# Nanobody mutations against a HigA family antidote protein

The target was an addiction module antidote protein of the HigA family, from Bacteroidales.

Target sequence: MNELTAYIPTHPGAVIKEELEYRQISQKKFAELVSMPYSMLNEILNGKRPVSAEFALSVEAALGISADLLGRMQTRYNFTLARKDQKTLARLDAIRNICASLL

Starting nanobody, numbered sequentially along the chain: QVQLVESGGGLVQPGGSLRLSCVASGFTLRDYYANWFRQAPGKEREFVAGVRWNRGRTYYADSVKGRFTVSRDDAKNTVYLQMNSLKPEDTGVYYCKRFLLELLVFLWGQGTQVTVSS

A model of the two together, with the target as the first chain:
Amino acid sequence: MNELTAYIPTHPGAVIKEELEYRQISQKKFAELVSMPYSMLNEILNGKRPVSAEFALSVEAALGISADLLGRMQTRYNFTLARKDQKTLARLDAIRNICASLL
Amino acid sequence: QVQLVESGGGLVQPGGSLRLSCVASGFTLRDYYANWFRQAPGKEREFVAGVRWNRGRTYYADSVKGRFTVSRDDAKNTVYLQMNSLKPEDTGVYYCKRFLLELLVFLWGQGTQVTVSS
């Protein structure tokens, strides 16, 4: 049974945001620590921008959160949303029709 | 499906103790971290205590520090909140929120009522 498809996906930024709050580290200070514009960091922490591998490694170095975990979360988030996106579904359906003989 | 089920709430006098449990049903799961929250009627849900992936590194709200202890039993897939020296201000519904590694999501329990009244 695939339990993952039944749950609302969690953006890896949410894990980082919660950790900063509990450690009482401001987003502005954390942006300075990882040499990132504050607005870019804020977008990541609010799920509006993906966590890149380089940023995930910076977070691991600074906070000890596994970069591998953050990467897996981002991948799951991306696929969960893409599988629900109507434009993507229509495109995939067209591809399946064109490529049926390759299967 | 996986659900988080809290238990151990009840009515207790000031100064008393309760131990809350949060069990993940379905199968054995590893947490990345787990938090306890509480909500009094008409108020916003507030953080109480949590445990993190760093070998049980723990955090507590100032209002409960020294009185509450969060812990976990991996074999039972359970997170605990030991509440000592309870005060009327601790009254509310207590929720656990867990990040489960196998699922890569946060899950919330349905809550357990704690009432501290003389």

All structures and binding outcomes here came from computed predictions, and none was measured.

## 1. Position 104

Binding with glutamate in place of the nanobody's Leu104 was predicted to be weaker. This CDR3 leucine had rested against Arg72, Met73 and Arg76 on a target helix, and the variant had no reliable pose. The arginines might seem to invite an acid, but their aliphatic stems and the methionine probably offered a surface better suited to a nonpolar group.

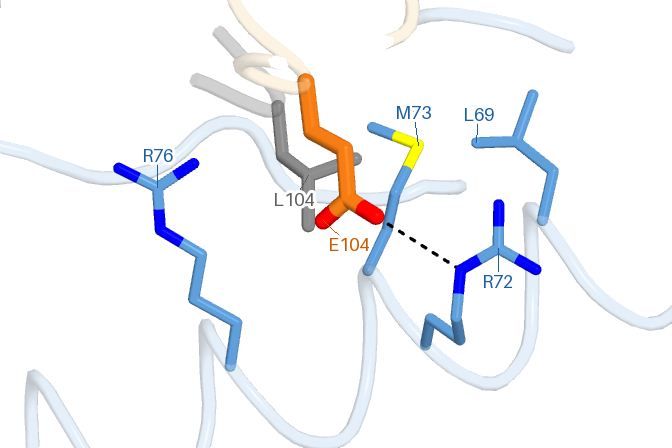
Glutamate (new, orange) in place of Leu104 (old, gray), with target Leu69, Arg72, Met73 and Arg76 in blue. These views use one predicted model apiece and draw its polar contacts as dashes; the discussion ignores those that don't recur across predictions.

## 2. Positions 32, 52 and 104

Relative to the baseline, still the starting design, isoleucine in place of both Tyr32 and Leu104, with tyrosine in place of Arg52, seemed to disfavor the modelled complex. No dependable pose emerged. In CDR1, Tyr32 had covered target Ile65 and Leu69, while Arg52 in CDR2 had formed a salt bridge with target Glu19. Tyrosine could not replace that charge, though any of the mutations may have contributed.

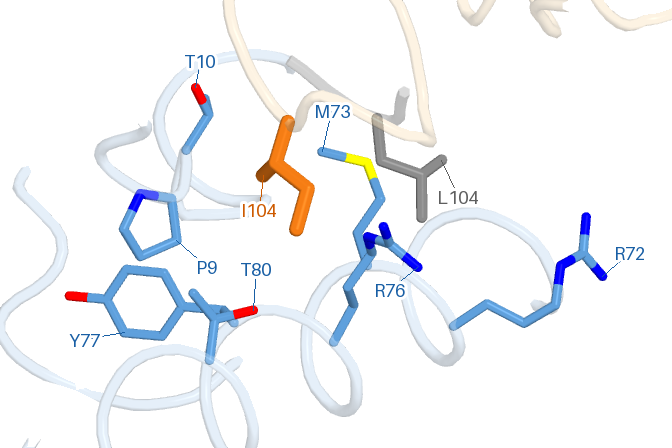
Isoleucine in place of Leu104, with target Thr10, Arg72, Met73 and Arg76.

## 3. Positions 33, 55 and 99

For the variant with phenylalanine in place of Tyr33, aspartate in place of Arg55 and leucine in place of Phe99, predicted affinity improved greatly. Residue 33 traded its hydrogen bond and packing with target Glu18 for contact with Val15. In CDR3, Leu99 kept target Leu69 and Met73 but no longer reached Val15. Neither residue at 55 engaged the target steadily.

Some packing was lost elsewhere, but the nanobody's Arg52 gained a hydrogen bond to the target's Leu63 backbone, despite approaching the like charge of Arg23, and its Tyr59 gained one to Glu19. Smaller side chains may have let CDR2 settle better. This combination became the baseline.

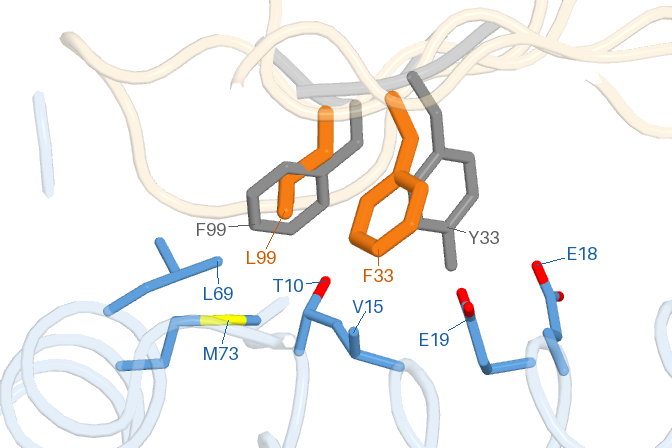
Leucine in place of Phe99 and phenylalanine in place of Tyr33, with target Val15, Glu18, Leu69 and Met73.

## 4. Position 97

Binding with asparagine in place of Lys97 was predicted to be much weaker. The lysine, at the base of CDR3, had formed a salt bridge with target Glu18, and the variant could not be placed reliably. Asparagine is shorter and neutral, so this lone mutation suggested that the site needed a positive charge with sufficient reach.

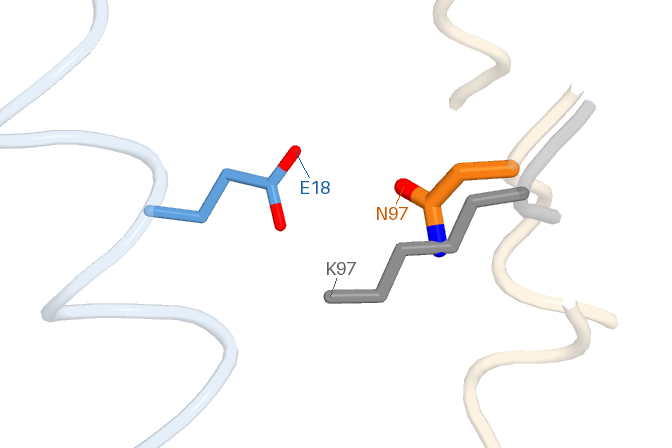
Asparagine in place of Lys97, with target Glu18.

## 5. Position 35

Relative to the baseline, valine in place of Asn35 seemed to favor complex formation in the model. This CDR1 position lost its hydrogen bond to target Tyr22 but stayed against that residue. The nanobody's Phe33 switched from target Val15 to Tyr22, and its Phe106 left Ala14. Nonpolar company for the tyrosine ring was apparently worth more than the hydrogen bond, and Val35 was carried forward.

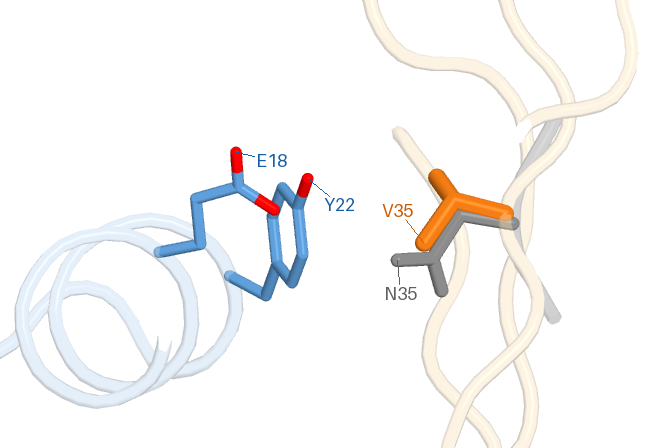
Valine in place of Asn35, with target Glu18 and Tyr22.

## 6. Positions 52, 54 and 101

With serine in place of Arg52, leucine in place of Asn54 and valine in place of Leu101, computed affinity declined sharply, and the pose was uncertain. Arg52 had paired with target Glu19 and the Leu63 backbone, and Asn54 had hydrogen-bonded to the target's Gly64 backbone. Leu101 had only grazed the target, so the lost polar links from CDR2 were the likelier cause.

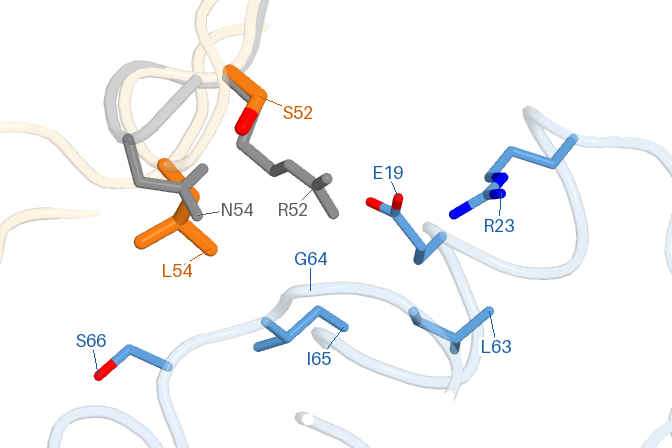
Serine in place of Arg52 and leucine in place of Asn54, laid onto the earlier design's pose, with target Glu19, Arg23, Leu63 and Gly64.

## 7. Positions 31, 99 and 106

Binding with threonine in place of Asp31, phenylalanine in place of Leu99 and leucine in place of Phe106 was predicted to be far weaker. Phe99 regained target Val15 and Leu69, whereas Leu106 lost Val15 but kept Thr10 and Glu18. Residue 31 made no steady contact. The nanobody's Tyr32 also lost a hydrogen bond to the target's Ser66 backbone. Moving the CDR3 ring from 106 to 99 may have spoiled the fit, even though some packing was gained.

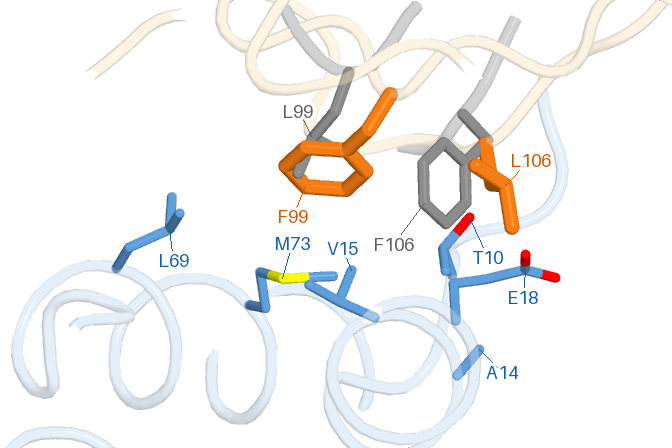
Leucine in place of Phe106 and phenylalanine in place of Leu99, with target Thr10, Val15, Glu18, Leu69 and Met73.

## 8. Positions 32 and 57

Against the baseline, phenylalanine in place of Tyr32 and alanine in place of Arg57 seemed to strongly disfavor the predicted complex, which had no trustworthy pose. Removing Arg57 should have eased repulsion from target Arg23. Phenylalanine, however, lacked the hydroxyl for Tyr32's hydrogen bond to the target's Ser66 backbone. That loss was a plausible cause, though it was not tested alone.

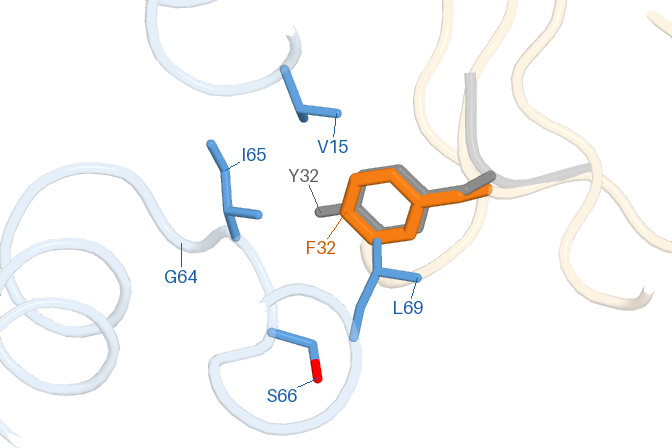
Phenylalanine in place of Tyr32, with target Ile65, Ser66 and Leu69.

## 9. Position 29

For the variant with valine in place of Leu29, predicted affinity held about steady. Neither side chain at this CDR1 position made lasting contact with the target, consistent with so conservative a mutation mattering little. The baseline kept leucine.

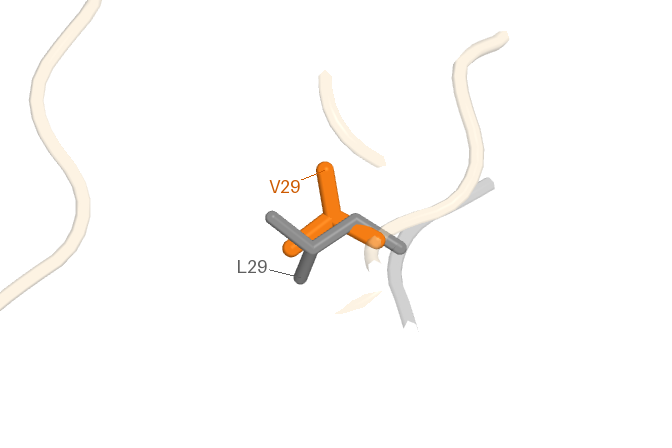
Valine in place of Leu29, with no target residue close enough to draw.

## 10. Positions 105 and 106

Binding with tyrosine in place of Val105 and valine in place of Phe106 was computed to be much weaker. Tyr105 stayed on target Tyr7 and exchanged Thr10 for Arg76. Val106 retained its backbone hydrogen bond and packing with target Thr10, but lost Val15 and Glu18. Valine was probably too short to span from that target loop to the helix, and the added bulk at 105 may also have hurt.

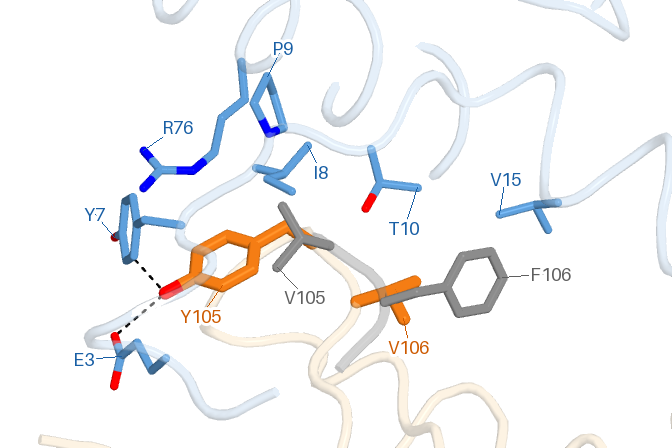
Tyrosine in place of Val105 and valine in place of Phe106, with target Tyr7, Thr10, Val15 and Arg76.

## 11. Positions 32 and 59

Relative to the baseline, glutamate in place of Tyr32 and lysine in place of Tyr59 appeared to strongly disfavor the modelled complex. No convincing pose was found. Tyr59, in CDR2, had hydrogen-bonded to target Glu19 while lying against Glu19, Tyr22 and Arg23. Lysine might have paired with the acid but risked repelling the arginine, and glutamate at 32 was a poor chemical match for target Ile65 and Leu69.

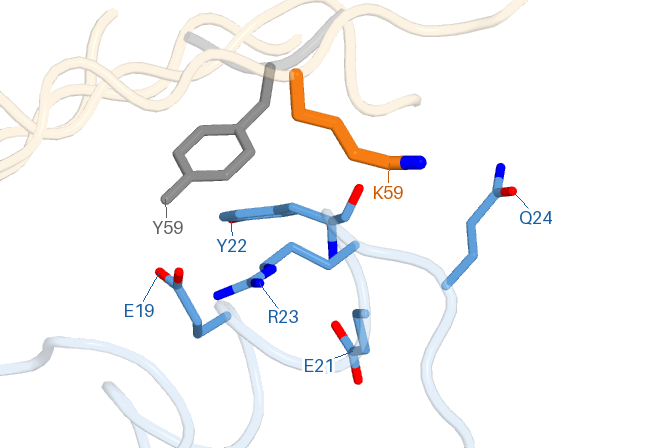
Lysine in place of Tyr59, laid onto the earlier design's pose, with target Glu19, Tyr22 and Arg23.

## 12. Positions 59 and 101

With arginine in place of Tyr59 and tyrosine in place of Leu101, predicted affinity fell steeply, again without a secure pose. A positive charge had once more replaced the ring beside target Arg23. Leu101 had only brushed target Leu69 and Arg72, so it had little contact to lose, although a tyrosine there could have caused crowding.

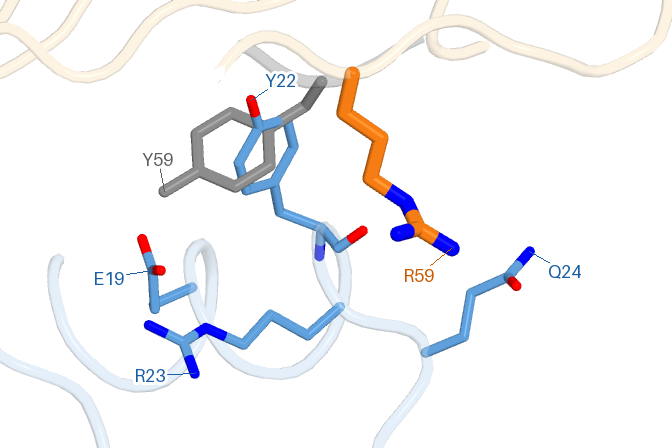
Arginine in place of Tyr59, with target Glu19, Tyr22 and Arg23.

## 13. Positions 31, 103 and 105

Binding with threonine in place of Asp31, isoleucine in place of Leu103 and alanine in place of Val105 was predicted to be stronger. Ile103 kept target Tyr7 and added Leu4, though the backbone hydrogen bond to Arg76 was not seen in this model. Ala105 gave up packing on target Tyr7 and Thr10, and Thr31 had no steady partner. The nanobody's Tyr32 and Arg52 gained packing on target Ser66 and Gly64, respectively. CDR3 may have fitted the target's N-terminal segment better, but no mutation could be credited individually. All entered the baseline.

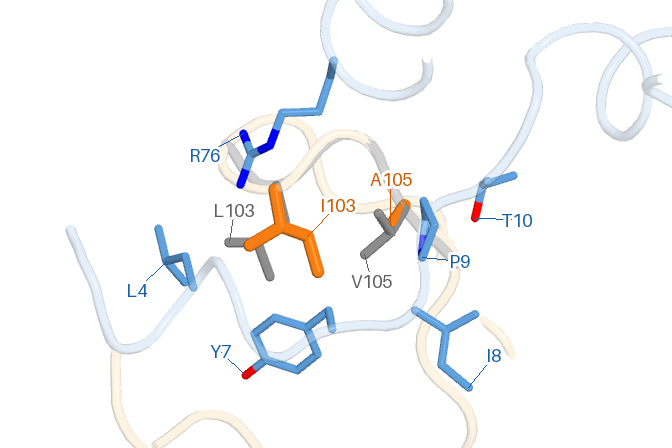
Isoleucine in place of Leu103 and alanine in place of Val105, with target Leu4, Tyr7, Ile8 and Thr10.

## 14. Positions 32 and 52

Compared with the new baseline, leucine in place of Tyr32 and tyrosine in place of Arg52 seemed to strongly disfavor the computed complex, leaving its pose unresolved. Leucine could not reproduce the hydrogen bond to the target's Ser66 backbone, nor tyrosine the salt bridge to Glu19. Both original residues had also packed on the target loop at Gly64 and Ser66, so its hold was probably loosened at both points.

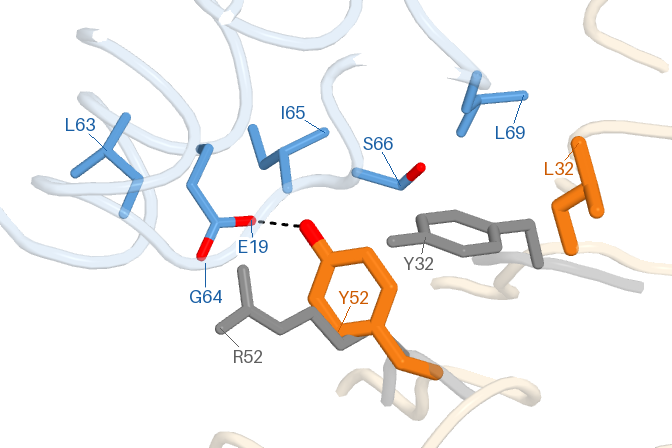
Tyrosine in place of Arg52 and leucine in place of Tyr32, with target Glu19, Leu63, Gly64, Ser66 and Leu69.

## 15. Positions 103 and 106

For the variant with glutamine in place of Ile103 and aspartate in place of Phe106, predicted affinity dropped sharply. The model offered no reliable pose. Polar groups had replaced the hydrophobic ones lying on target Leu4 and Tyr7 and on Thr10, Val15 and Glu18. Aspartate may also have been repelled by Glu18.

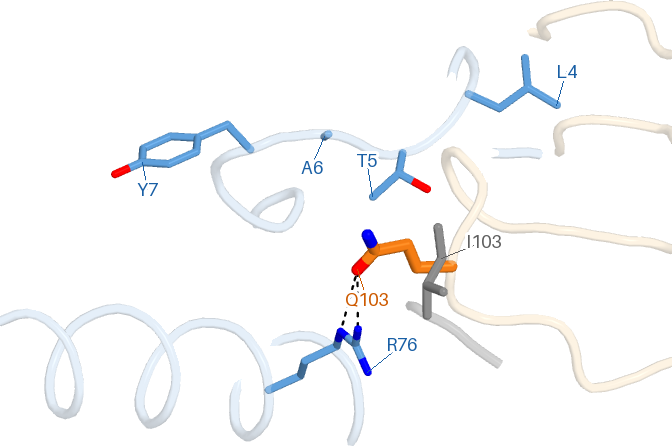
Glutamine in place of Ile103, with target Leu4, Tyr7 and Arg76.

## 16. Positions 29 and 33

Binding with valine in place of Leu29 and glutamine in place of Phe33 was predicted to be stronger, and the pair joined the baseline. Val29 had no steady target contact. Phe33 by now only skimmed target Glu19, and Gln33 lightly touched Glu19 and Tyr22. Valine alone had made little difference in an earlier background, which pointed toward the glutamine, but the contacts did not explain the gain.

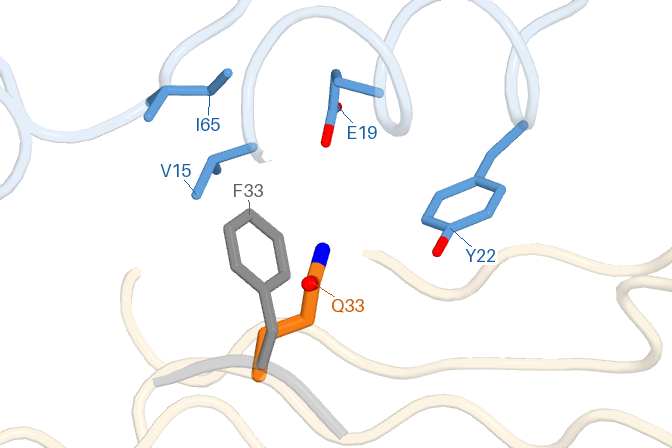
Glutamine in place of Phe33, with target Val15, Glu19 and Tyr22.

## 17. Positions 104 and 106

Relative to the baseline, methionine in place of both Leu104 and Phe106 seemed to strongly disfavor complex formation in the model. Yet both kept their predecessors' contacts, and Met104 added target Leu69 and a backbone-to-backbone hydrogen bond with Thr10. Elsewhere, the nanobody's Tyr32 and Arg52 lost packing on target Ser66 and Gly64. These changes hardly accounted for so large a decline; flexible methionines may have filled the sites less snugly.

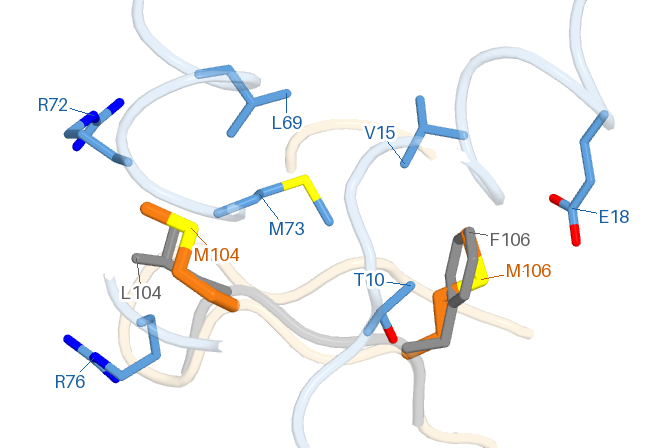
Methionine in place of Leu104 and Phe106, with target Thr10, Val15, Glu18, Leu69, Arg72, Met73 and Arg76.

## 18. Positions 54, 59 and 107

With tyrosine in place of Asn54, histidine in place of Tyr59 and phenylalanine in place of Leu107, computed affinity declined greatly. Tyr54 lay against target Gly64 and Ser66 without the former hydrogen bond. The shorter His59 lost the bond to target Glu19 and most of its packing, while Phe107 left target Tyr7. The pose shifted, and the framework's Val2 and Phe37 lost hold of target Tyr7 and Tyr22, respectively. The damage was too widespread to assign to one mutation.

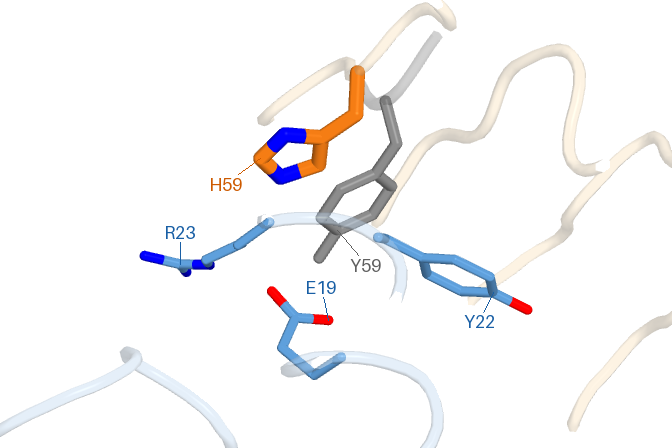
Histidine in place of Tyr59, with target Glu19, Tyr22 and Arg23.

## 19. Positions 57, 59 and 105

Binding with serine in place of Arg57, threonine in place of Tyr59 and arginine in place of Ala105 was predicted to be far weaker, with no credible pose. Serine removed a like charge near target Arg23, but threonine was probably too short to take over Tyr59's contacts. Arginine may also have crowded target Ile8 and Thr10, which alanine had just touched.

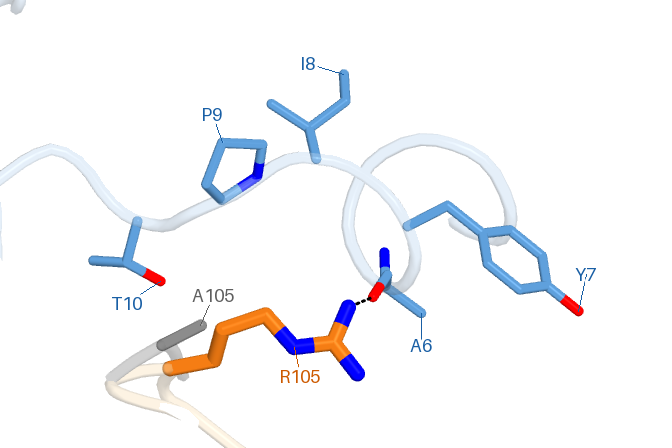
Arginine in place of Ala105, with target Tyr7, Ile8 and Thr10.

## What the target wants from a binder

The best design was variant 16, predicted to bind far better than the start through a confidently modelled interface. It carried Val29, Thr31, Gln33, Val35, Asp55, Leu99, Ile103 and Ala105.

Final sequence: QVQLVESGGGLVQPGGSLRLSCVASGFTVRTYQAVWFRQAPGKEREFVAGVRWNDGRTYYADSVKGRFTVSRDDAKNTVYLQMNSLKPEDTGVYYCKRLLLEILAFLWGQGTQVTVSS

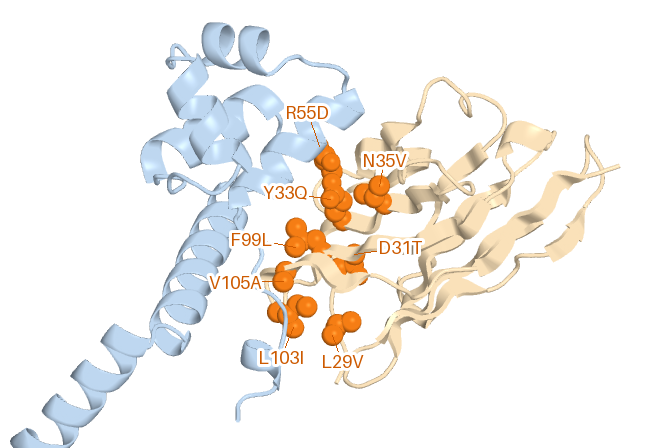
The final complex, with the target pale blue, the nanobody pale orange and side chains that differ from the start as orange spheres.

The predictions favored a hydrophobic CDR3: Ile103 on target Leu4 and Tyr7, Leu107 on Tyr7, Leu99 on Met73, Leu104 across Arg72, Met73 and Arg76, and the Phe106 ring across Thr10, Val15 and Glu18. Target Tyr22 was best served by nonpolar Val35, alongside the framework's Phe37 and Phe47.

They also favored well-placed polar partners: Lys97 for target Glu18, Arg52 and Tyr59 for Glu19, and Arg52, Asn54 and Tyr32 for the target backbone at Leu63, Gly64 and Ser66, respectively.

The clearest things to avoid, each tested alone, were a short neutral residue at 97 and an acid at 104. Every variant replacing Tyr32, Arg52, Asn54, Tyr59 or Phe106, or enlarging residue 105, also fared worse, although always with other mutations present. Overall, the predictions favored preserving those anchors and keeping the side chains at 35, 99 and 105 compact and nonpolar.